# Fitting a nanobody to an ArsR-type helix-turn-helix domain

A surface that mixes charged and nonpolar groups poses a chemical problem: a binder must cover the greasy patches while giving every polar group it buries a substitute for water. The site considered here, on a bacterial HTH ArsR-type domain-containing protein, presented that mixture across loops, strands and helices.

Target sequence: MTDKPLSADELVEALKALANPVRMQIVEWLRDQEGEFAEYEPIADRTEVGVCISHLKAKSGLAQSTVSSYMSTLERAGLVHSTRVGKWTHFKLDEERMKAVADAVSGR

Starting nanobody (VHH): QVQLVESGGGLVQPGGRLRLSCAASGFTFRNYVMQWYRQSPGTERELVAAIGLGGKYTDYGDSVKGRFTISRDNAKTTVYLEMNSLKPEDTATYYCSAASPYEEYWGRGTQVTVSS

In silico complex, binder last:
């Protein structure tokens, strides 16, 4: 990712995934996961795998199916990556992908 | 060398109780999600209980919810399963599992038999 600019199709998919206020809020939470999820004890090491979907559900107040759908949308766009640890699924923001989207939009 | 050694199984009457232990060594225990699975002959393994790194977050299979309690002691590198109100349907081999993003380790199991 660090050595390749986004294609036009990749950029459009990322922008579509971000074009929802709640999905944007989730991305902003994942940018500062230590601060934003401090009240939730980690189920697995967040520096490795990110935030458990259970904590995303609790913090957002959304139904399980809605959180799952939103995280799937973000993952298909490459903005987050999922990892299963035992029975629990975690999501981590792809910071490099986010930077690439911002650079593409600004013309950088 | 990674080891997970279950103990505490045995024969018990319906309505009885047992406490299973799983002693772990050879890996950094506090970095692993710990789980108990069980399997009866002719069936697939099923999740019984799971517990996160710090011990606060747990989940249970529907058939044991309210009767079984998982806990862990990171200082002793041991995970426990308290089994109350045991039923003949709980008869199975119980396996300890340790999971990280990279690997999953399994014990050899301990037999629990609840006679009707």
């Amino acid at each position: 990712m660090t050595d390749k600019p986004l294609s036009a199709d990749e950029l459009v998919e990322a922008l579509k995934a971000l074009a929802n206020p709640v999905r944007m809020q989730i991305v902003e939470w994942l940018r500062d996961q230590e601060g934003e999820f401090a009240e939730y004890e980690p189920i697995a090491d967040r520096t490795e795998v990110g935030v458990c979907i259970s904590h995303l559900k609790a913090k957002s107040g959304l139904a399980q199916s809605t959180v799952s759908s939103y995280m799937s949308t973000l993952e298909r766009a490459g903005l987050v990556h999922s990892t299963r640890v035992g029975k629990w699924t975690h999501f981590k923001l792809d910071e490099e992908r986010m930077k690439a989207v911002a650079d593409a939009v600004s013309g950088r | 060398q990674v080891q997970l050694v279950e103990s505490g199984g045995g024969l018990v009457q319906p309505g009885g109780r047992l406490r299973l232990s799983c002693a772990a060594s050879g890996f950094t225990f506090r970095n692993y999600v710990m789980q108990w699975y069980r399997q009866s002959p002719g069936t697939e393994r099923e999740l019984v209980a799971a517990i996160g790194l710090g011990g606060k977050y747990t989940d249970y299979g529907d058939s044991v919810k309210g009767r079984f309690t998982i806990s862990r002691d990171n200082a002793k590198t041991t995970v426990y399963l308290e089994m109350n109100s045991l039923k003949p349907e709980d008869t199975a081999t119980y396996y300890c599992s340790a999971a990280s993003p990279y690997e999953e380790y399994w014990g050899r199991g301990t037999q629990v038999t609840v006679s009707s």

All structures and outcomes below were computed, so the effects are plausible predictions that no experiment has verified. Numbering runs sequentially along each chain, without an antibody scheme, and residues belong to the binder unless labelled as the target's. Each mutant was built on and compared with the working design, the best one up to that point.

## Y102P

In CDR3, Y102 hydrogen-bonded to target E48. The replacement Y102P was predicted to reduce affinity. Proline, which has no hydrogen-bond donor, made no steady contact. Despite some new contacts elsewhere, Q35 also lost its hold on target G86 and K87.

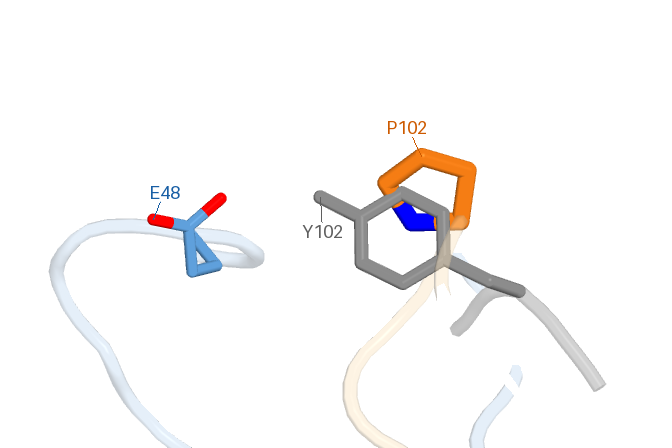
Y102P near target E48, with the old side chain gray, the new one orange and target residues blue. These views use one predicted model apiece and draw its polar contacts as dashes; the description keeps to bonds found in a majority of the models.

## D59F/S100M/P101M

D59 in CDR2 formed a salt bridge with target K87. In CDR3, S100 grazed target R84 and V85, and P101 packed against target V49 and V85. The triple mutant looked like a far worse binder in the model. No reliable pose emerged; losing the salt bridge may have mattered, but no single replacement could be blamed.

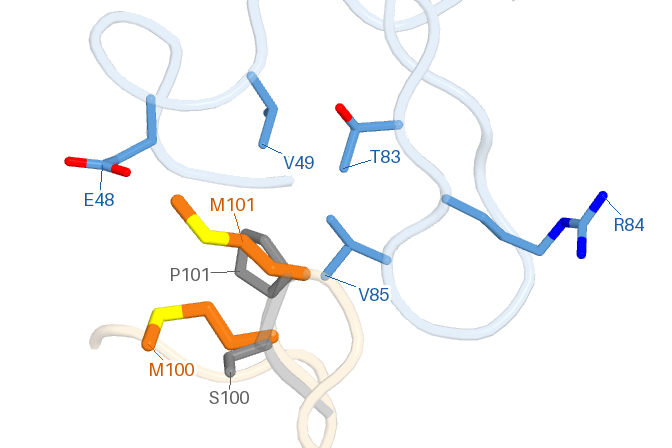
S100M and P101M laid onto the earlier pose, near target E48, V49 and T83 to V85.

## I51V

I51 in CDR2 only brushed target W88. With I51V, predicted affinity held about steady, and the working design was retained. Valine made the same faint contact, suggesting that the missing methyl group had contributed little.

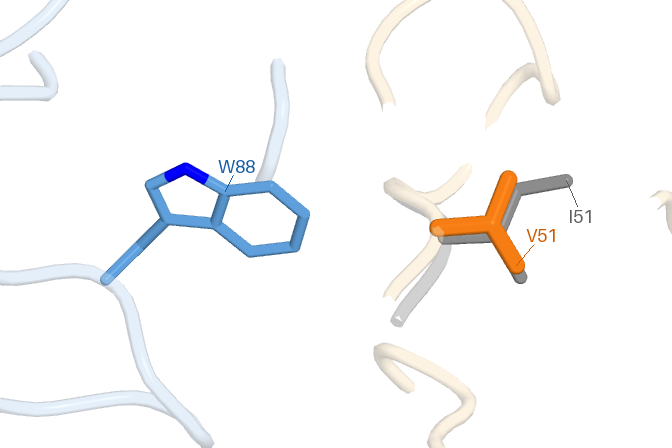
I51V beside target W88.

## I51T/Y57I/Y102F

Besides I51 near target W88 and Y102 bonded to target E48, this mutant altered Y57, which lay against target E41, I43 and H55. The combination was computed to lower affinity. T51 still brushed the tryptophan, but I57 no longer reached the histidine, and F102, lacking a hydroxyl, lost its hydrogen bond. L53 and K56 also lost contacts, leaving several possible causes.

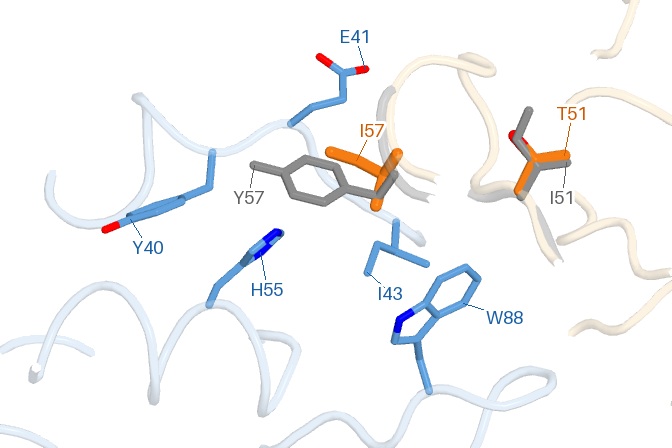
I51T and Y57I among target Y40, E41, I43, H55 and W88.

## G55N

The backbone of G55 in CDR2 hydrogen-bonded to target E41. G55N looked like a weaker binder in the prediction. Both this bond and the one from the K56 backbone to the same glutamate disappeared. Glycine allows backbone angles that other residues resist, and this turn may have needed them.

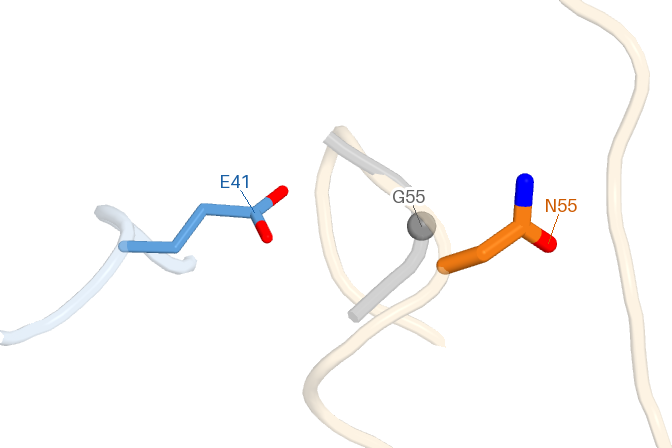
G55N beside target E41.

## G54P

Neighboring G54 made only faint contact with target E41. On replacement with proline, modelled affinity fell. P54 did pack against the glutamate, but any benefit was probably outweighed by constraining a glycine-rich turn.

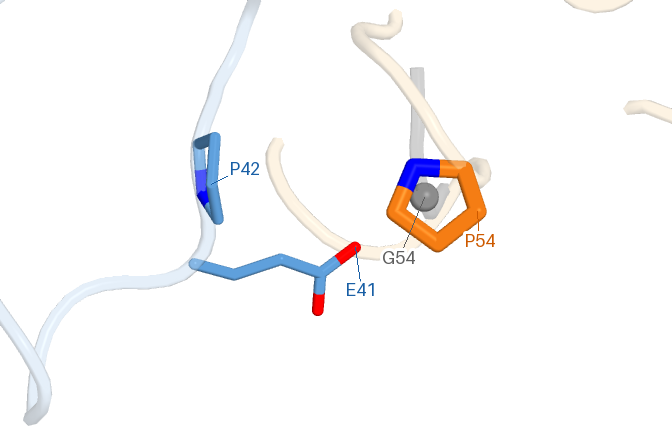
G54P near target E41 and P42.

## G55W

G55W put tryptophan in place of the glycine whose backbone bonded to target E41. It was predicted to reduce affinity sharply. That bond vanished, although Y57 gained one to target H55. As with asparagine, the turn seemed to accommodate a side chain poorly.

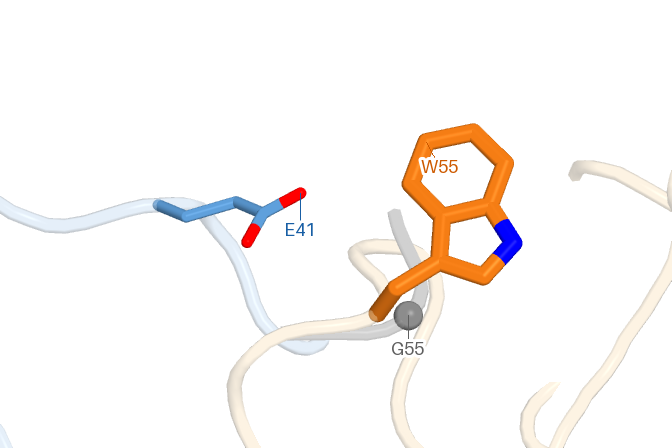
G55W beside target E41.

## G54R

G54R placed a positive charge where glycine had grazed target E41. The mutant was expected to bind less well than the working design. Arginine packed against the glutamate without forming a salt bridge, and the K56 backbone bond was lost. As with proline, disturbing the turn apparently cost more than the added contact repaid.

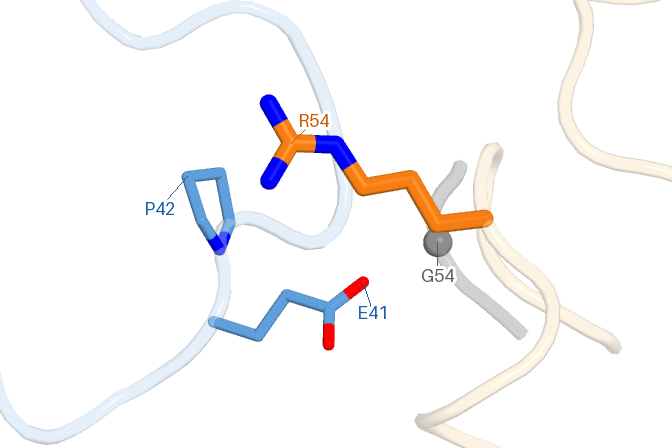
G54R near target E41 and P42.

## G52A

G52 in CDR2 lay in light contact with target I43 and W88. When G52A added a methyl group, predicted affinity dropped. Alanine packed on the isoleucine, but L53 lost its packing and backbone bond there, and K56 lost its bond to target E41. The methyl probably wedged the two loops apart.

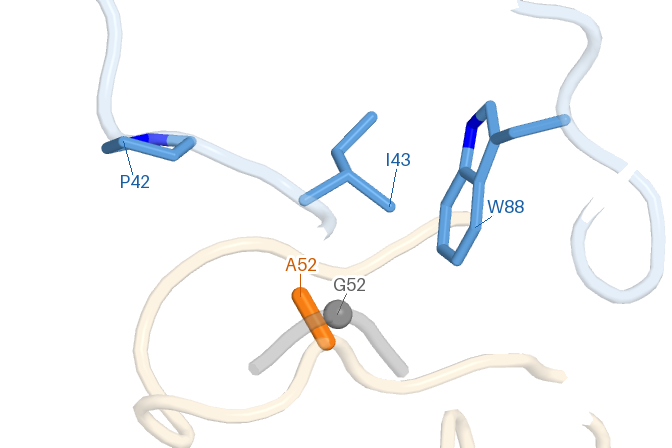
G52A among target P42, I43 and W88.

## V33L

V33 in CDR1 rested against target V85 and W88. V33L was computed to be a strongly affinity-reducing change. The complex could not be placed with confidence, so contacts offered no explanation, though leucine may have been too long for the space.

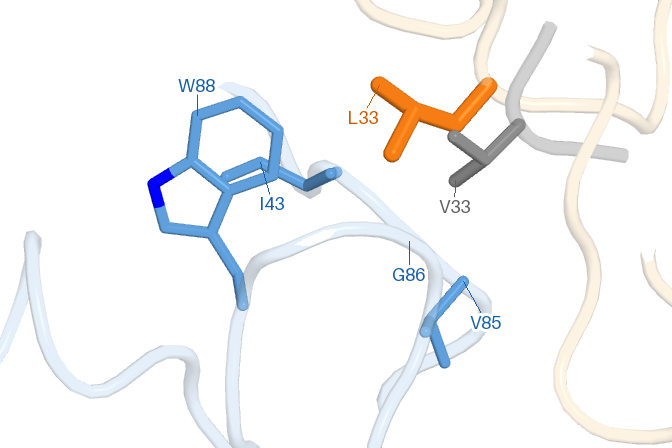
V33L among target I43, V85, G86 and W88.

## L53I

L53 in CDR2 packed on target I43 and A44 and shared a backbone-to-backbone hydrogen bond with the former. L53I looked like a better binder in the model and became the working design. Its contacts were unchanged and so did not explain the gain. Isoleucine, branched at the beta carbon, may have favored the extended backbone suited to such pairing.

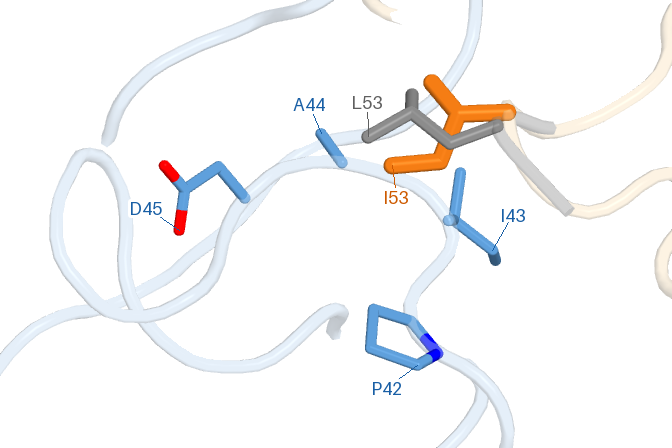
L53I along target P42, I43, A44 and D45.

## Q35F

Q35 in CDR1 packed on target G86 and hydrogen-bonded to the backbone of target K87. With Q35F, predicted affinity fell steeply. No dependable pose was found. A bulky ring unable to make that bond was presumably a poor partner for exposed backbone.

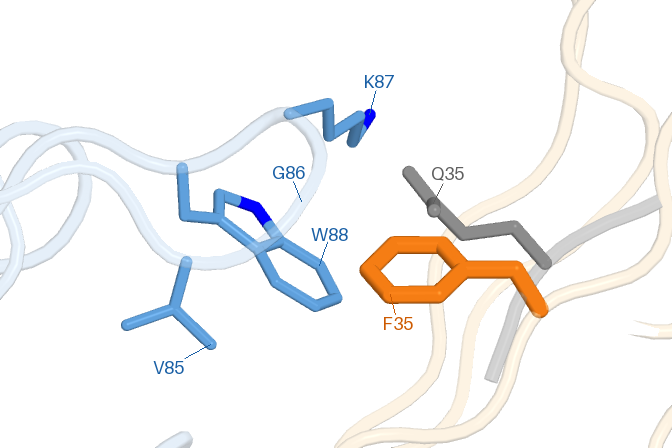
Q35F near target V85, G86, K87 and W88.

## Y102R

In the working design, Y102 both touched and hydrogen-bonded to target E48. Y102R was predicted to enhance affinity and was carried forward. Arginine formed a salt bridge with the glutamate, while V33 gained packing on target I43 and P101 on target E48. A charged donor likely suited this carboxylate better than tyrosine, whereas proline and phenylalanine had offered no donor at all.

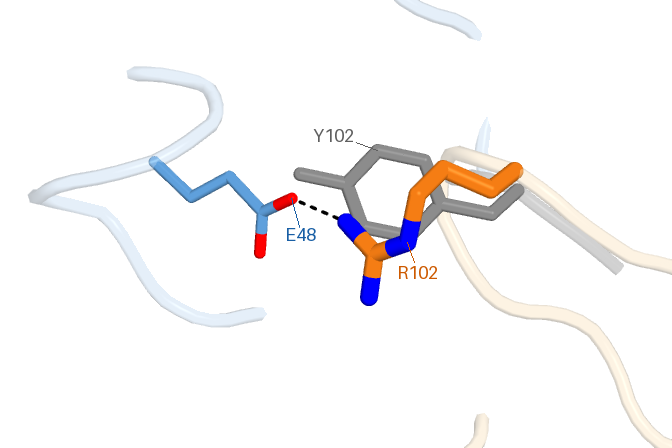
Y102R beside target E48.

## V33A

V33 now touched target I43, V85 and W88. V33A looked like a much poorer binder in the prediction. Alanine kept only the tryptophan contact, and contacts shifted around Y57 and A99. Since leucine had also fared badly, this hydrophobic space seemed closely matched to valine.

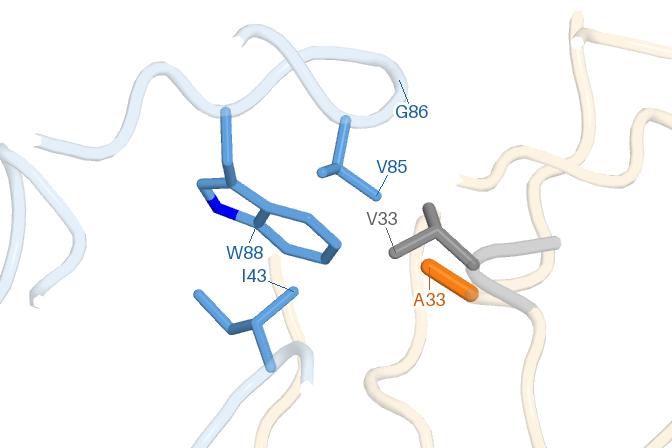
V33A among target I43, V85, G86 and W88.

## S100T

S100 in CDR3 skimmed target R84 and V85. With S100T, computed affinity declined. Threonine brushed only the valine, and P101 gained packing on target T83. These small shifts did not account for the loss.

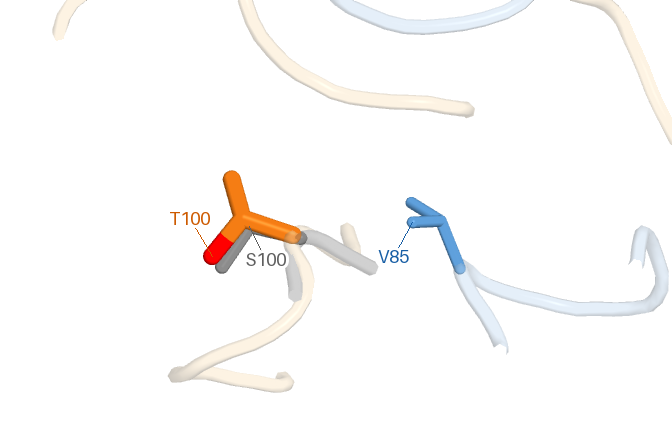
S100T beside target V85.

## A99Y

A99 in CDR3 sat lightly against target V85 and G86. A99Y was predicted to reduce affinity greatly. Tyrosine packed on the valine, and I53 and Y57 gained contacts, but V33 lost target I43 and W88, and Q35 lost target G86. In this setting, the ring apparently shifted the binder off its central contacts.

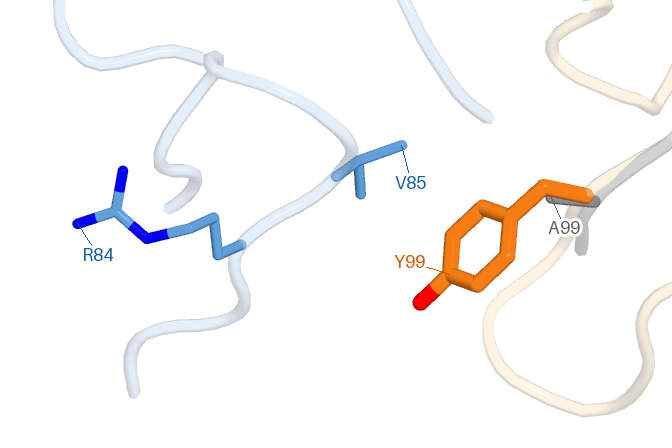
A99Y near target R84 and V85, with the old binder laid onto the new pose.

## Y57E/A99Y/S100T

Y57 lay against target E41, I43 and H55, while A99 and S100 made only faint contacts around target V85. This triple mutant looked like a stronger binder in the model and became the working design. E57 kept the tyrosine's packing partners and added a hydrogen bond to the histidine. Y99 packed on target V85 and G86, T100 grazed the valine, and P101 reached target T83, with V33 and Q35 keeping their contacts.

Both CDR3 replacements had been unfavorable alone, so context mattered. Perhaps the slimmer glutamate let the binder settle with room for Y99. Y57E was never tested alone, however, so its own contribution remained unknown.

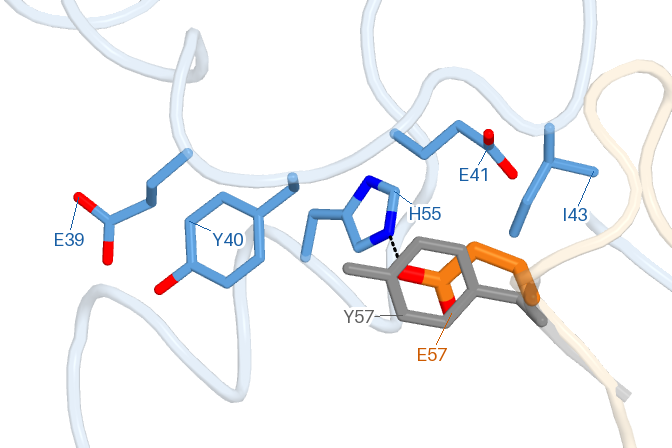
Y57E among target E39, Y40, E41, I43 and H55.

## Y99D

Y99 now covered target V85 and G86. With Y99D, predicted affinity fell sharply. Aspartate kept only the glycine contact, and E57 lost its packing on target E41. A short, charged side chain was probably a poor cover for the nonpolar valine.

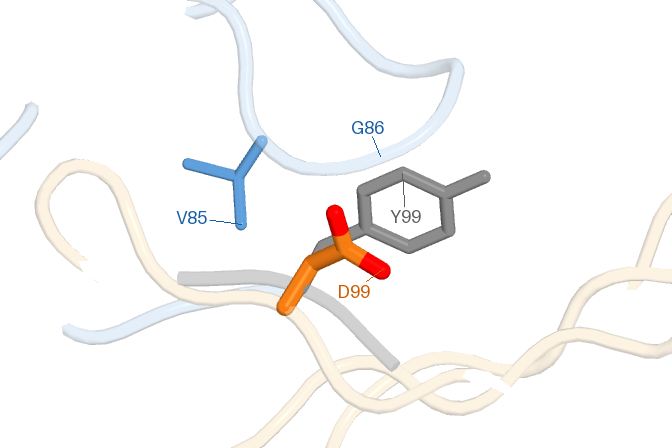
Y99D beside target V85 and G86.

## What the target asks of a binder

The best design carried L53I/Y57E/A99Y/S100T/Y102R. It was predicted to bind far better than the starting nanobody, with a confidently modelled interface.

Final sequence: QVQLVESGGGLVQPGGRLRLSCAASGFTFRNYVMQWYRQSPGTERELVAAIGIGGKETDYGDSVKGRFTISRDNAKTTVYLEMNSLKPEDTATYYCSAYTPREEYWGRGTQVTVSS

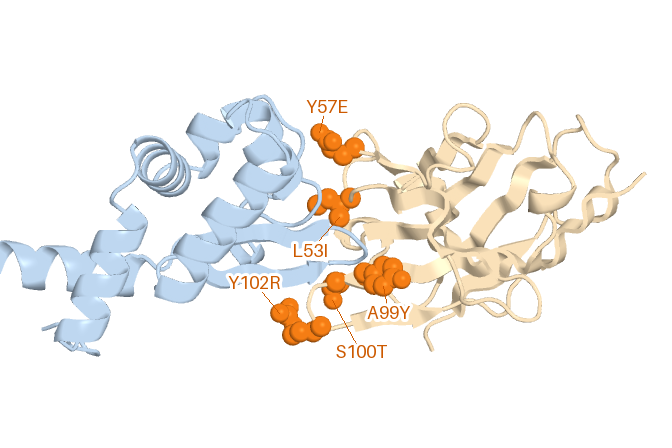
The final complex, with the target pale blue, the binder pale orange and side chains differing from the start as orange spheres.

The predictions favored a closely fitted nonpolar center, with V33 against target I43, V85 and W88, and I53 along target I43 and A44. A50 and P101 added packing, though neither was varied alone.

Around that center, they favored matched polar partners: Q35 for the backbone of target K87, D59 for its charge, and R102 for target E48. Glycines at binder positions 52, 54 and 55 appeared to preserve the loop shape that let CDR2 bond to target E41 and I43. E57 at target H55 and Y99 over target V85 were favored as a set with T100.

The changes to avoid were side chains at those glycines, a larger or smaller residue at binder position 33, an aromatic ring at 35, loss of the donor at 102, aspartate at 99, and A99Y or S100T on its own.